# Designing a minibinder for a Vineibacter terrae NTF2 family protein

The target was a nuclear transport factor 2 family protein from Vineibacter terrae. Its binding site spanned strands, helices and loops, mixing nonpolar and charged side chains.

Target sequence: MREETTAVVGFESARAPTAELGRSSVTMQTPSDTISLFFQHLDAAEFEKLAALMAADGVWHRQGKALEGPDMVRQAMRERPKDLSTCHIVSNLVVDAADADHAEVSFYNTVFAHTGEAGEGPAPLDVPMAIYRFETSLVRVDGSWRFAKMAGRPMFRRR

Starting binder, 77 residues: QILSMYNMFDEKLYKEMKSKGFKTKEEMKEFLLGVYEKHGESVEDDFLDDLAAAMLDLFQSGSTYEEIRQYLRMLYI

A model of the two together, with the target as the first chain:
């Protein structure tokens, strides 16, 4: 089967290879993209999409609970305060180990949070609620990366 | 469901904890573990250890019920 990826711009084009192999793999949803999507879905309260990023037996260690699989994530999200606004910023991300179907990724996570009824403008800005160090494991399932382990530990916390 | 300390922490629990006058993290940790157990909830030890240290500090500094609830709410990642 012909691998057809046209990185539209960038190279020649048009007809090229890509051939480049891993490059195609890297420009599709990657482990790092999956991490960014996780926090985007969490911050946007898109909990079905968030849960879908978990492997069936993947575990999110959150608030002292081991949330195993998409159903437990959905259950936990029902208890998340509705007047909570968050922004989780991922930085200093390193793919510590990877192969075709497994990845270990670490990063810092700076969390801004505000509690209160949403207004028409941006939520008030304060110092970050916390900074976490995350260590995660991902597995590739049916061509998509899913979390096998999502775990963060606090490095700094607002008083 | 799946209950966090925020869900279990009400004014009655606050008053009980305030009256106990915890002096050490280990004393607070043992009490908090009991709260999870009474609700049929599990909790991972390193999270409980961190929570106990924070809750001890909040009670020893004279925090109000609402201040502690705000702290617990802000634990969401």
């Amino acid at each position: 089967m012909r691998e057809e990826t046209t990185a539209v711009v960038g190279f020649e084009s048009a007809r090229a290879p890509t051939a480049e192999l891993g490059r195609s793999s890297v420009t599709m949803q990657t482990p790092s993209d999956t991490i960014s999507l996780f926090f985007q879905h969490l911050d946007a309260a898109e909990f079905e999409k968030l849960a879908a990023l978990m492997a069936a037996d993947g575990v999110w260690h959150r608030q002292g609970k081991a949330l195993e699989g998409p159903d437990m994530v959905r259950q936990a999200m029902r208890e998340r305060p509705k007047d909570l606004s968050t922004c989780h910023i991922v930085s200093n991300l390193v793919v510590d180990a990877a192969d075709a179907d497994h990845a270990e990724v670490s990063f810092y996570n700076t969390v801004f949070a505000h509690t209160g009824e949403a207004g028409e403008g941006p939520a008030p800005l304060d110092v970050p609620m916390a900074i976490y160090r995350f260590e995660t494991s991902l597995v590739r399932v049916d061509g998509s990366w899913r979390f096998a382990k999502m775990a963060g530990r606090p490095m700094f916390r607002r008083r | 469901q799946i209950l966090s300390m925020y869900n279990m922490f009400d004014e009655k629990l606050y008053k009980e904890m305030k009256s106990k006058g915890f002096k050490t993290k280990e004393e607070m940790k043992e009490f908090l573990l009991g709260v999870y157990e009474k609700h049929g909830e599990s909790v991972e030890d390193d999270f409980l250890d961190d929570l106990a240290a924070a809750m001890l500090d909040l009670f020893q500094s004279g925090s109000t019920y609402e201040e502690i609830r705000q702290y617990l709410r802000m634990l969401y990642i």

All structures and shifts in binding were computed, not measured. Each design was built on and compared with the best so far, called the working design.

## 1. p.Ile77Phe

Consider p.Ile77Phe, which was predicted to leave binding about the same. The binder's last residue went from touching target His88 to also reaching Leu42 and Tyr132. The added contact brought no evident benefit, and the change was not kept.

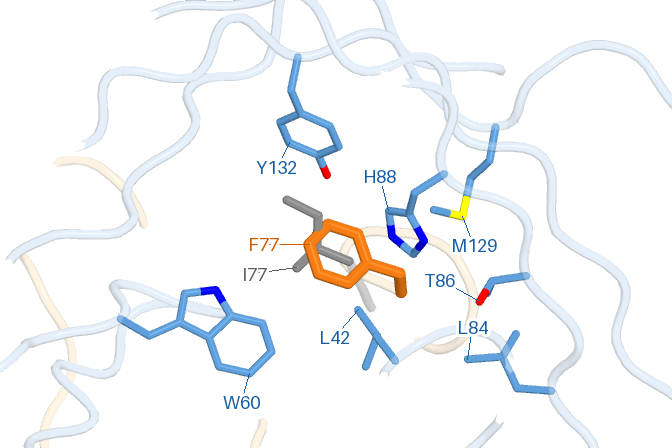
p.Ile77Phe near target Leu42, His88 and Tyr132, with the old side chain gray, the new one orange and target residues blue. Here and below, any dashes link polar atoms that lie close in one sampled model; the description keeps to bonds found in a majority of the models.

## 2. p.Glu44Lys/p.Leu75Ala

For p.Glu44Lys/p.Leu75Ala, the predicted verdict was unfavorable. In a binder loop, Lys44 kept the backbone hydrogen bond with target Gly64 but lost glutamate's hydrogen bond and packing with His61. In helix 4, Ala75 gave up glancing contacts with target Tyr132 and Arg157. Either loss could have mattered.

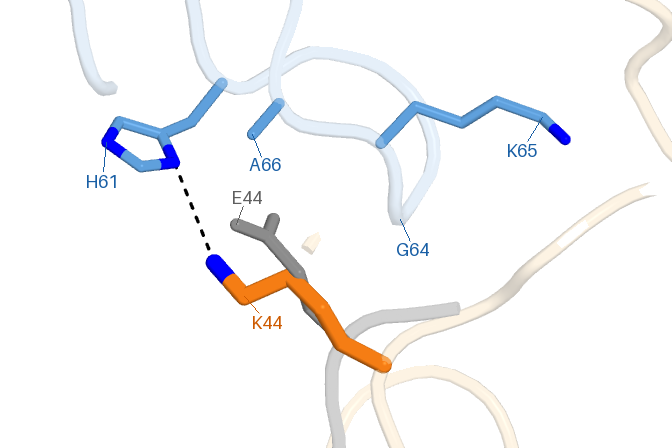
p.Glu44Lys beside target His61, Gly64 and Lys65.

## 3. p.Tyr6Gln/p.Glu44Tyr/p.Asp50Leu

Compared with the working design, p.Tyr6Gln/p.Glu44Tyr/p.Asp50Leu produced looser predicted binding. Binder Tyr44 kept the hydrogen bonds and added packing against target Lys65, Leu50 settled on target Pro154, and Gln6 hardly engaged. Binder Arg73 left target Thr115. Removing two negative charges near basic target residues may have outweighed the gains.

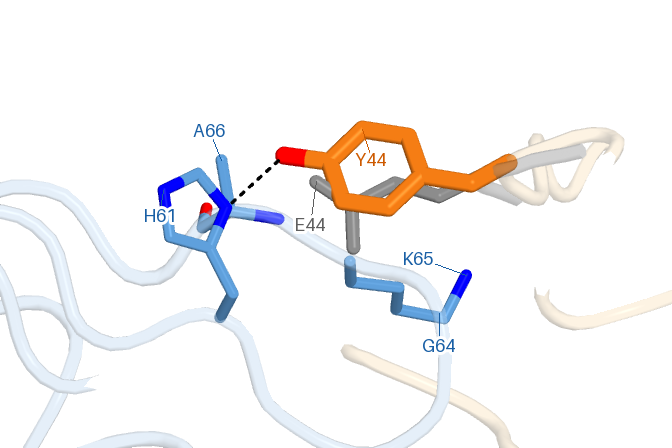
p.Glu44Tyr beside target His61, Gly64 and Lys65.

## 4. p.Tyr76Gln

Next evaluated was p.Tyr76Gln, and the result was a far tighter predicted binder. In helix 4, tyrosine had rested against target Gln63, Arg80 and Pro81. Glutamine stayed on Pro81 while its backbone hydrogen-bonded to target Arg62 and Arg80, and the backbone of binder Ile77 also bonded to Arg80. Removing the ring plausibly let the main chain reach these partners. This became the working design.

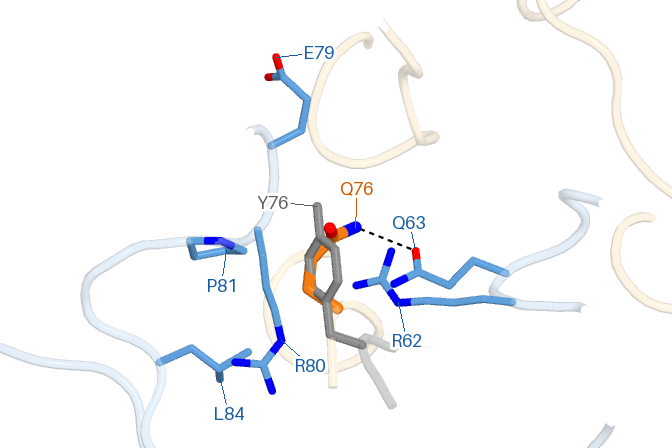
p.Tyr76Gln among target Arg62, Gln63, Arg80 and Pro81.

## 5. p.Glu44Tyr/p.Leu75Asp

Consider p.Glu44Tyr/p.Leu75Asp, which was predicted to worsen binding. Binder Tyr44 spread onto target Lys65 and Ala66, while binder Asp75 replaced packing against target Arg157 with a salt bridge. That bridge may not have repaid the cost of stripping water from a carboxylate.

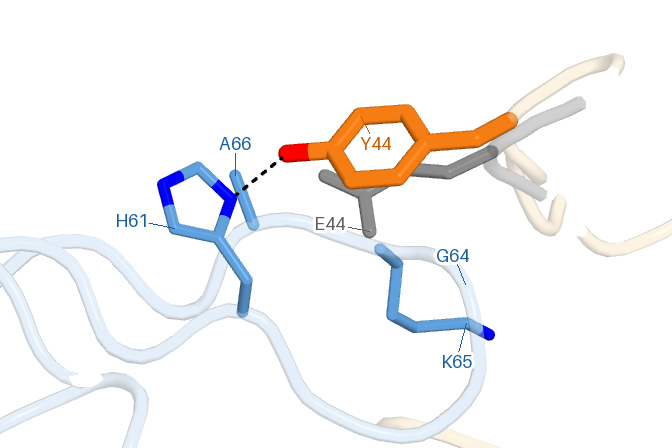
p.Glu44Tyr near target His61, Lys65 and Ala66.

## 6. p.Val43Asn/p.Arg73Asn/p.Gln76Trp

For p.Val43Asn/p.Arg73Asn/p.Gln76Trp, the computed verdict was strongly unfavorable. Binder Asn43 leaned on target Gly64, but Asn73 lost the salt bridge to target Asp83, and Trp76 lost the backbone bonds to target Arg62 and Arg80. A bulky ring may again have obstructed the main chain.

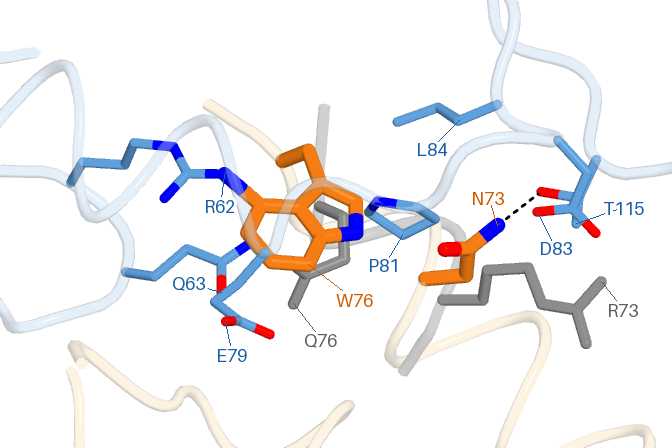
p.Gln76Trp/p.Arg73Asn near target Arg62, Gln63, Asp83 and Thr115.

## 7. p.Glu44Thr/p.Leu75His/p.Gln76Gly

Against the working design, p.Glu44Thr/p.Leu75His/p.Gln76Gly produced much looser modelled binding. Binder His75 gained a hydrogen bond to the backbone of target Arg158. However, Thr44 lost target His61, and Gly76 lost target Arg62, Arg80 and Pro81. Flexible glycine may also have frayed the helix end.

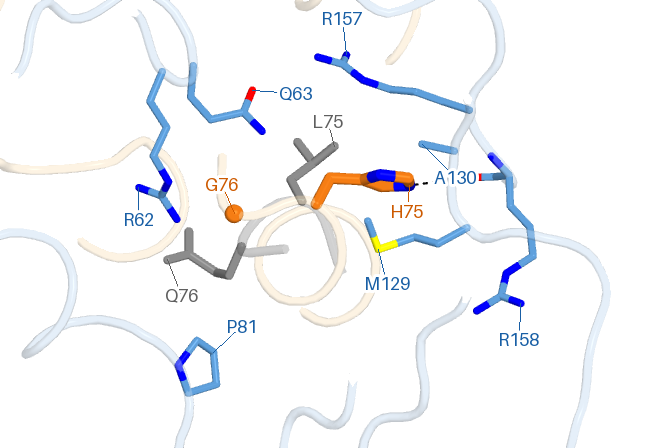
p.Leu75His/p.Gln76Gly near target Gln63, Met129, Arg157 and Arg158.

## 8. p.Leu3Val/p.Tyr71Lys/p.Gln76Ser

Evaluating p.Leu3Val/p.Tyr71Lys/p.Gln76Ser gave a far looser predicted binder. Binder Val3 lost packing with target Glu79, and Lys71 exchanged target Arg157 for the Arg159 backbone. Ser76 hydrogen-bonded to target Arg62 and Gln63, but both backbone bonds to target Arg80 disappeared, suggesting that polarity alone was insufficient here.

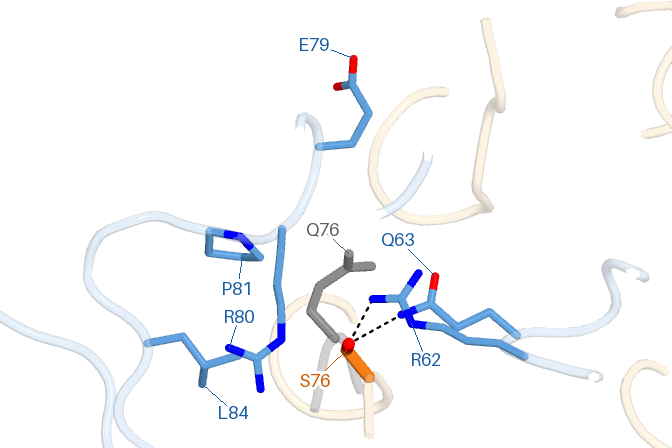
p.Gln76Ser among target Arg62, Gln63 and Arg80.

## 9. p.Tyr36His/p.Leu75Arg

Take p.Tyr36His/p.Leu75Arg, which was predicted to worsen binding greatly. Binder position 36 remained peripheral. Arg75 bonded to the backbone of target Arg158 and Arg159 instead of contacting Gln63 and Arg157, and binder Tyr71 also lost Arg157. Another positive charge may have disturbed this arginine-rich patch.

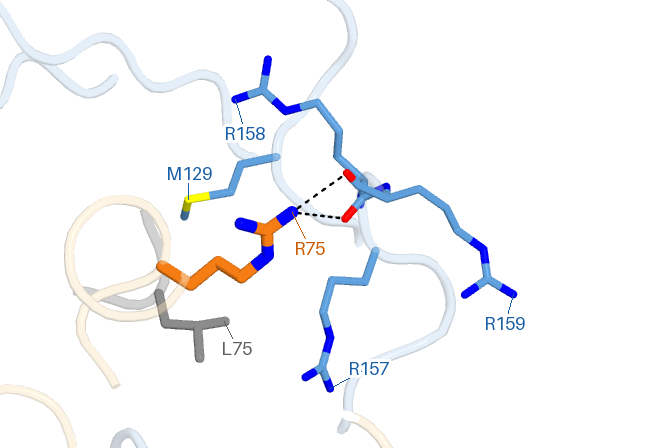
p.Leu75Arg beside target Arg157, Arg158 and Arg159.

## 10. p.Asp50Phe/p.Met74Leu

For p.Asp50Phe/p.Met74Leu, the predicted verdict was favorable. In helix 3, aspartate had only grazed target Pro154, whereas phenylalanine covered Pro154 and Arg157, both common partners for aromatic rings. Binder Leu74 kept target Ala113 and Met129 and added His114 and Thr115. Binder Asp57 also gained a salt bridge to target Arg157. Both changes entered the working design, their separate contributions unresolved.

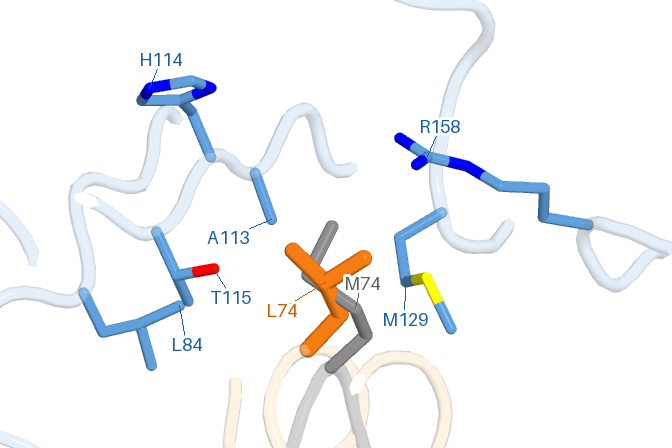
p.Met74Leu against target Ala113, His114, Thr115 and Met129.

## 11. p.Ile2Glu/p.Glu44Arg/p.Arg73Ile

Compared with the new working design, p.Ile2Glu/p.Glu44Arg/p.Arg73Ile produced looser predicted binding. Binder Glu2 traded target Lys65, Gln75 and Ala76 for Met72, and binder Ile73 could not form the salt bridge with target Asp83. Arg44 kept glutamate's contacts and bonded to the target Gly152 backbone, apparently without compensating.

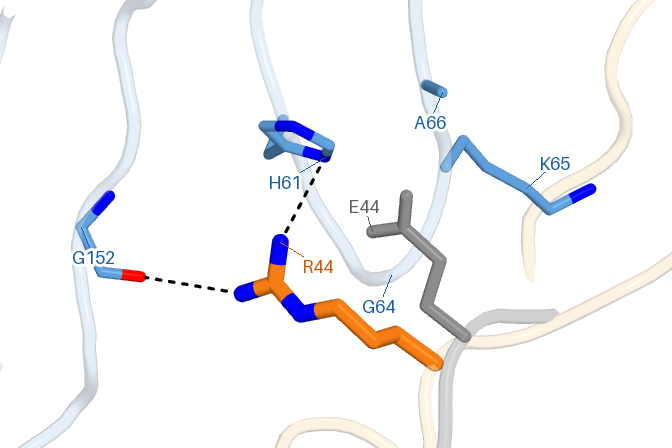
p.Glu44Arg near target His61, Gly64 and Gly152.

## 12. p.Glu44Arg/p.Arg73His

The design carrying p.Glu44Arg/p.Arg73His was a far looser predicted binder. Binder Arg44 retained target His61 and Gly64, while His73 hydrogen-bonded to target Asp83 and Thr115 without the salt bridge. Histidine is mostly neutral, so lost charge pairing may have contributed.

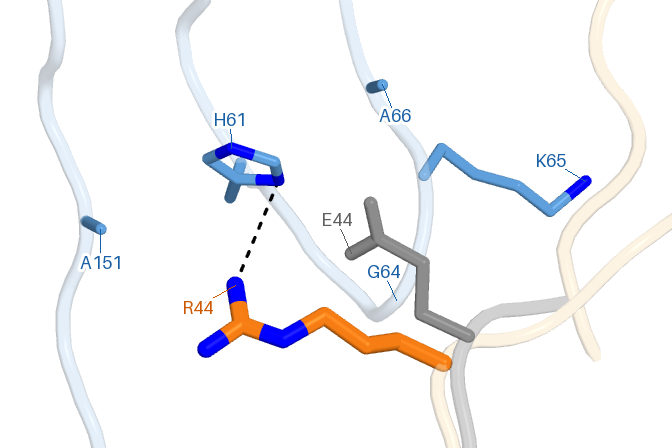
p.Glu44Arg beside target His61, Gly64 and Lys65.

## 13. p.Phe47Met/p.Ala54Ile

Consider p.Phe47Met/p.Ala54Ile, which sharply worsened computed binding. In helix 3, Met47 kept target Gln63 and Gly64 and added Tyr132 and Pro154, while Ile54 stayed on target Arg157. Binder Gln70 and Gln76 lost hydrogen bonds to target Thr115 and Arg62, respectively, so repacking may have unsettled helix 4.

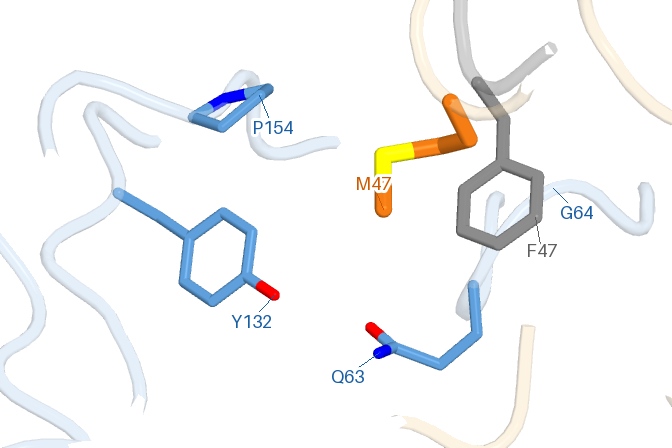
p.Phe47Met among target Gln63, Gly64, Tyr132 and Pro154.

## 14. p.Glu41Arg/p.Leu74Lys

For p.Glu41Arg/p.Leu74Lys, the modelled verdict was unfavorable. Binder Arg41 lost the loop's salt bridge with target Lys65. Lys74 left target Ala113 and His114 and placed its charge near Arg158. Both changes plausibly clashed with the target's positive charges.

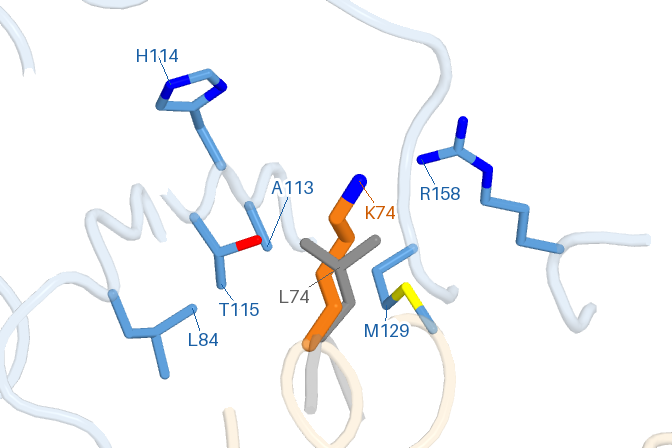
p.Leu74Lys near target Ala113, Thr115, Met129 and Arg158.

## 15. p.Phe50Asp/p.Ala53Val

Relative to the working design, p.Phe50Asp/p.Ala53Val produced looser predicted binding. The restored aspartate only brushed target Pro154 and Arg157, and binder Ala54 and Asp57 lost Arg157 too. Binder Val53 made no lasting contact, which pointed to the missing ring as the cause without proving it.

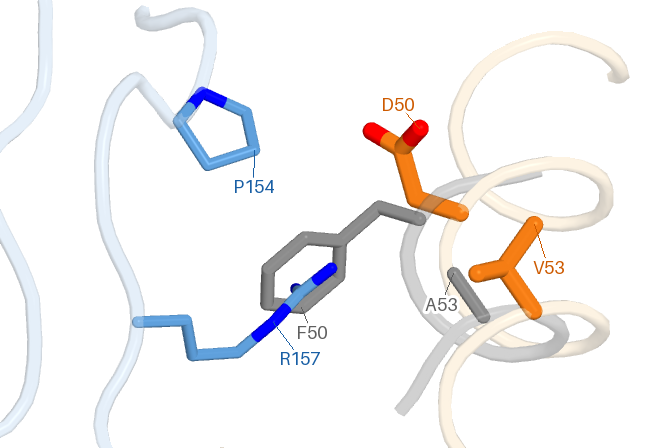
p.Phe50Asp/p.Ala53Val near target Pro154 and Arg157.

## 16. p.Ile2Thr/p.Glu44Lys

Evaluating p.Ile2Thr/p.Glu44Lys gave a much looser predicted binder. Binder Ile2 had lain against target Lys65, Gln75 and Ala76, and Glu44 had bonded to target His61 and Gly64. The altered binder could not be placed reliably, so new contacts offered no explanation.

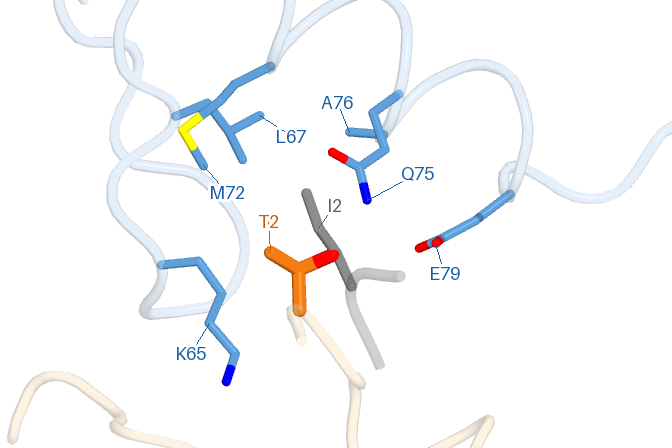
p.Ile2Thr with target Lys65, Gln75 and Ala76.

## 17. p.Glu27Gln/p.Arg73Lys/p.Ile77Phe

Take p.Glu27Gln/p.Arg73Lys/p.Ile77Phe, which was predicted to improve binding. Binder Lys73 preserved the salt bridge with target Asp83 and added packing against Thr115. Phe77 kept its backbone bonds and exchanged packing with target Thr86 for His88 and Ala130. Binder position 27 stayed off the interface. All three changes were kept, though none could be credited alone, and p.Ile77Phe had been neutral in the starting binder.

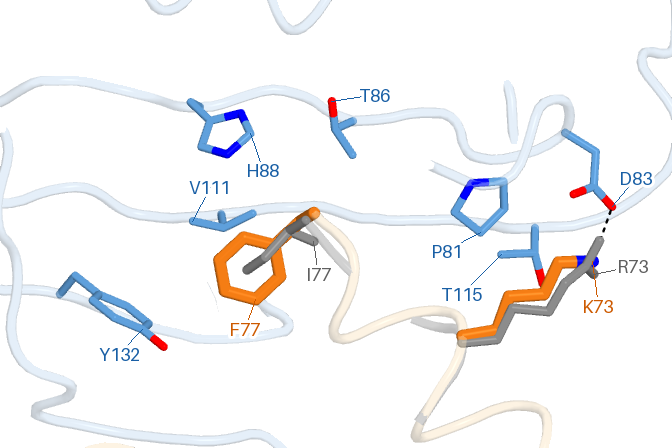
p.Ile77Phe/p.Arg73Lys among target Asp83, His88, Thr115 and Tyr132.

## 18. p.Glu41Lys/p.Tyr71His

For p.Glu41Lys/p.Tyr71His, the predicted verdict was strongly unfavorable. Binder Lys41 lost the salt bridge to target Lys65, as arginine had, again suggesting a need for negative charge. Binder His71 kept tyrosine's packing but not its hydrogen bond to the target Arg158 backbone.

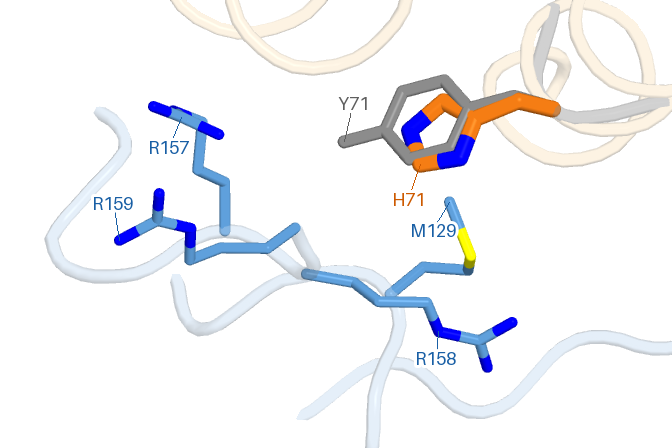
p.Tyr71His beside target Met129 and Arg158.

## The final design

Design 17 was the best overall, with far better predicted binding than the start and a confidently modelled interface. It carried p.Glu27Gln/p.Asp50Phe/p.Arg73Lys/p.Met74Leu/p.Tyr76Gln/p.Ile77Phe.

Final sequence: QILSMYNMFDEKLYKEMKSKGFKTKEQMKEFLLGVYEKHGESVEDDFLDFLAAAMLDLFQSGSTYEEIRQYLKLLQF

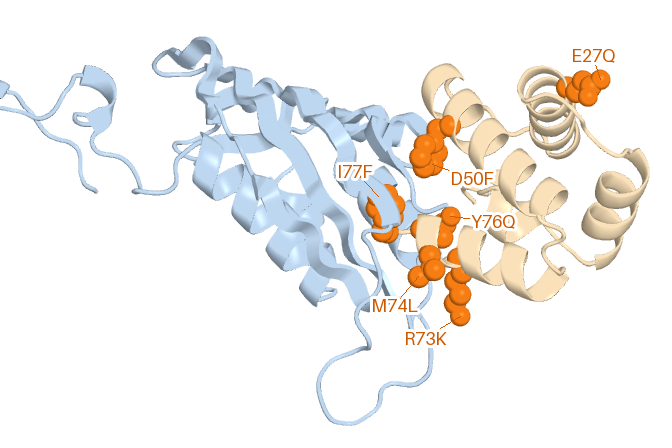
The final complex, with the target pale blue, the binder pale orange and side chains differing from the start as orange spheres.

## What the target wanted from a binder

The predictions favored an interface built around the binder's C-terminal helix and tail. Glutamine at 76 was the only change shown to help alone, apparently by letting the backbone reach target Arg62 and Arg80. Designs with large rings or very small residues there fared far worse. The best design also had lysine at 73 for target Asp83, leucine at 74 against target Ala113 and Met129, tyrosine at 71, leucine at 75 and a hydrophobic residue at 77 beside target His88 and Tyr132.

In helix 3, the predictions favored phenylalanines at 47, against target Gln63 and Gly64, and at 50, against target Pro154 and Arg157. In the binder's loops, they favored keeping Ile2, Glu41 for target Lys65, and Glu44 for target His61.

They disfavored designs that put positive charge at binder positions 41, 44, 71, 74 or 75, or removed it from 73, although all of those carried several changes. Extra packing alone was a poor guide, particularly when it came at the expense of salt bridges or backbone hydrogen bonds.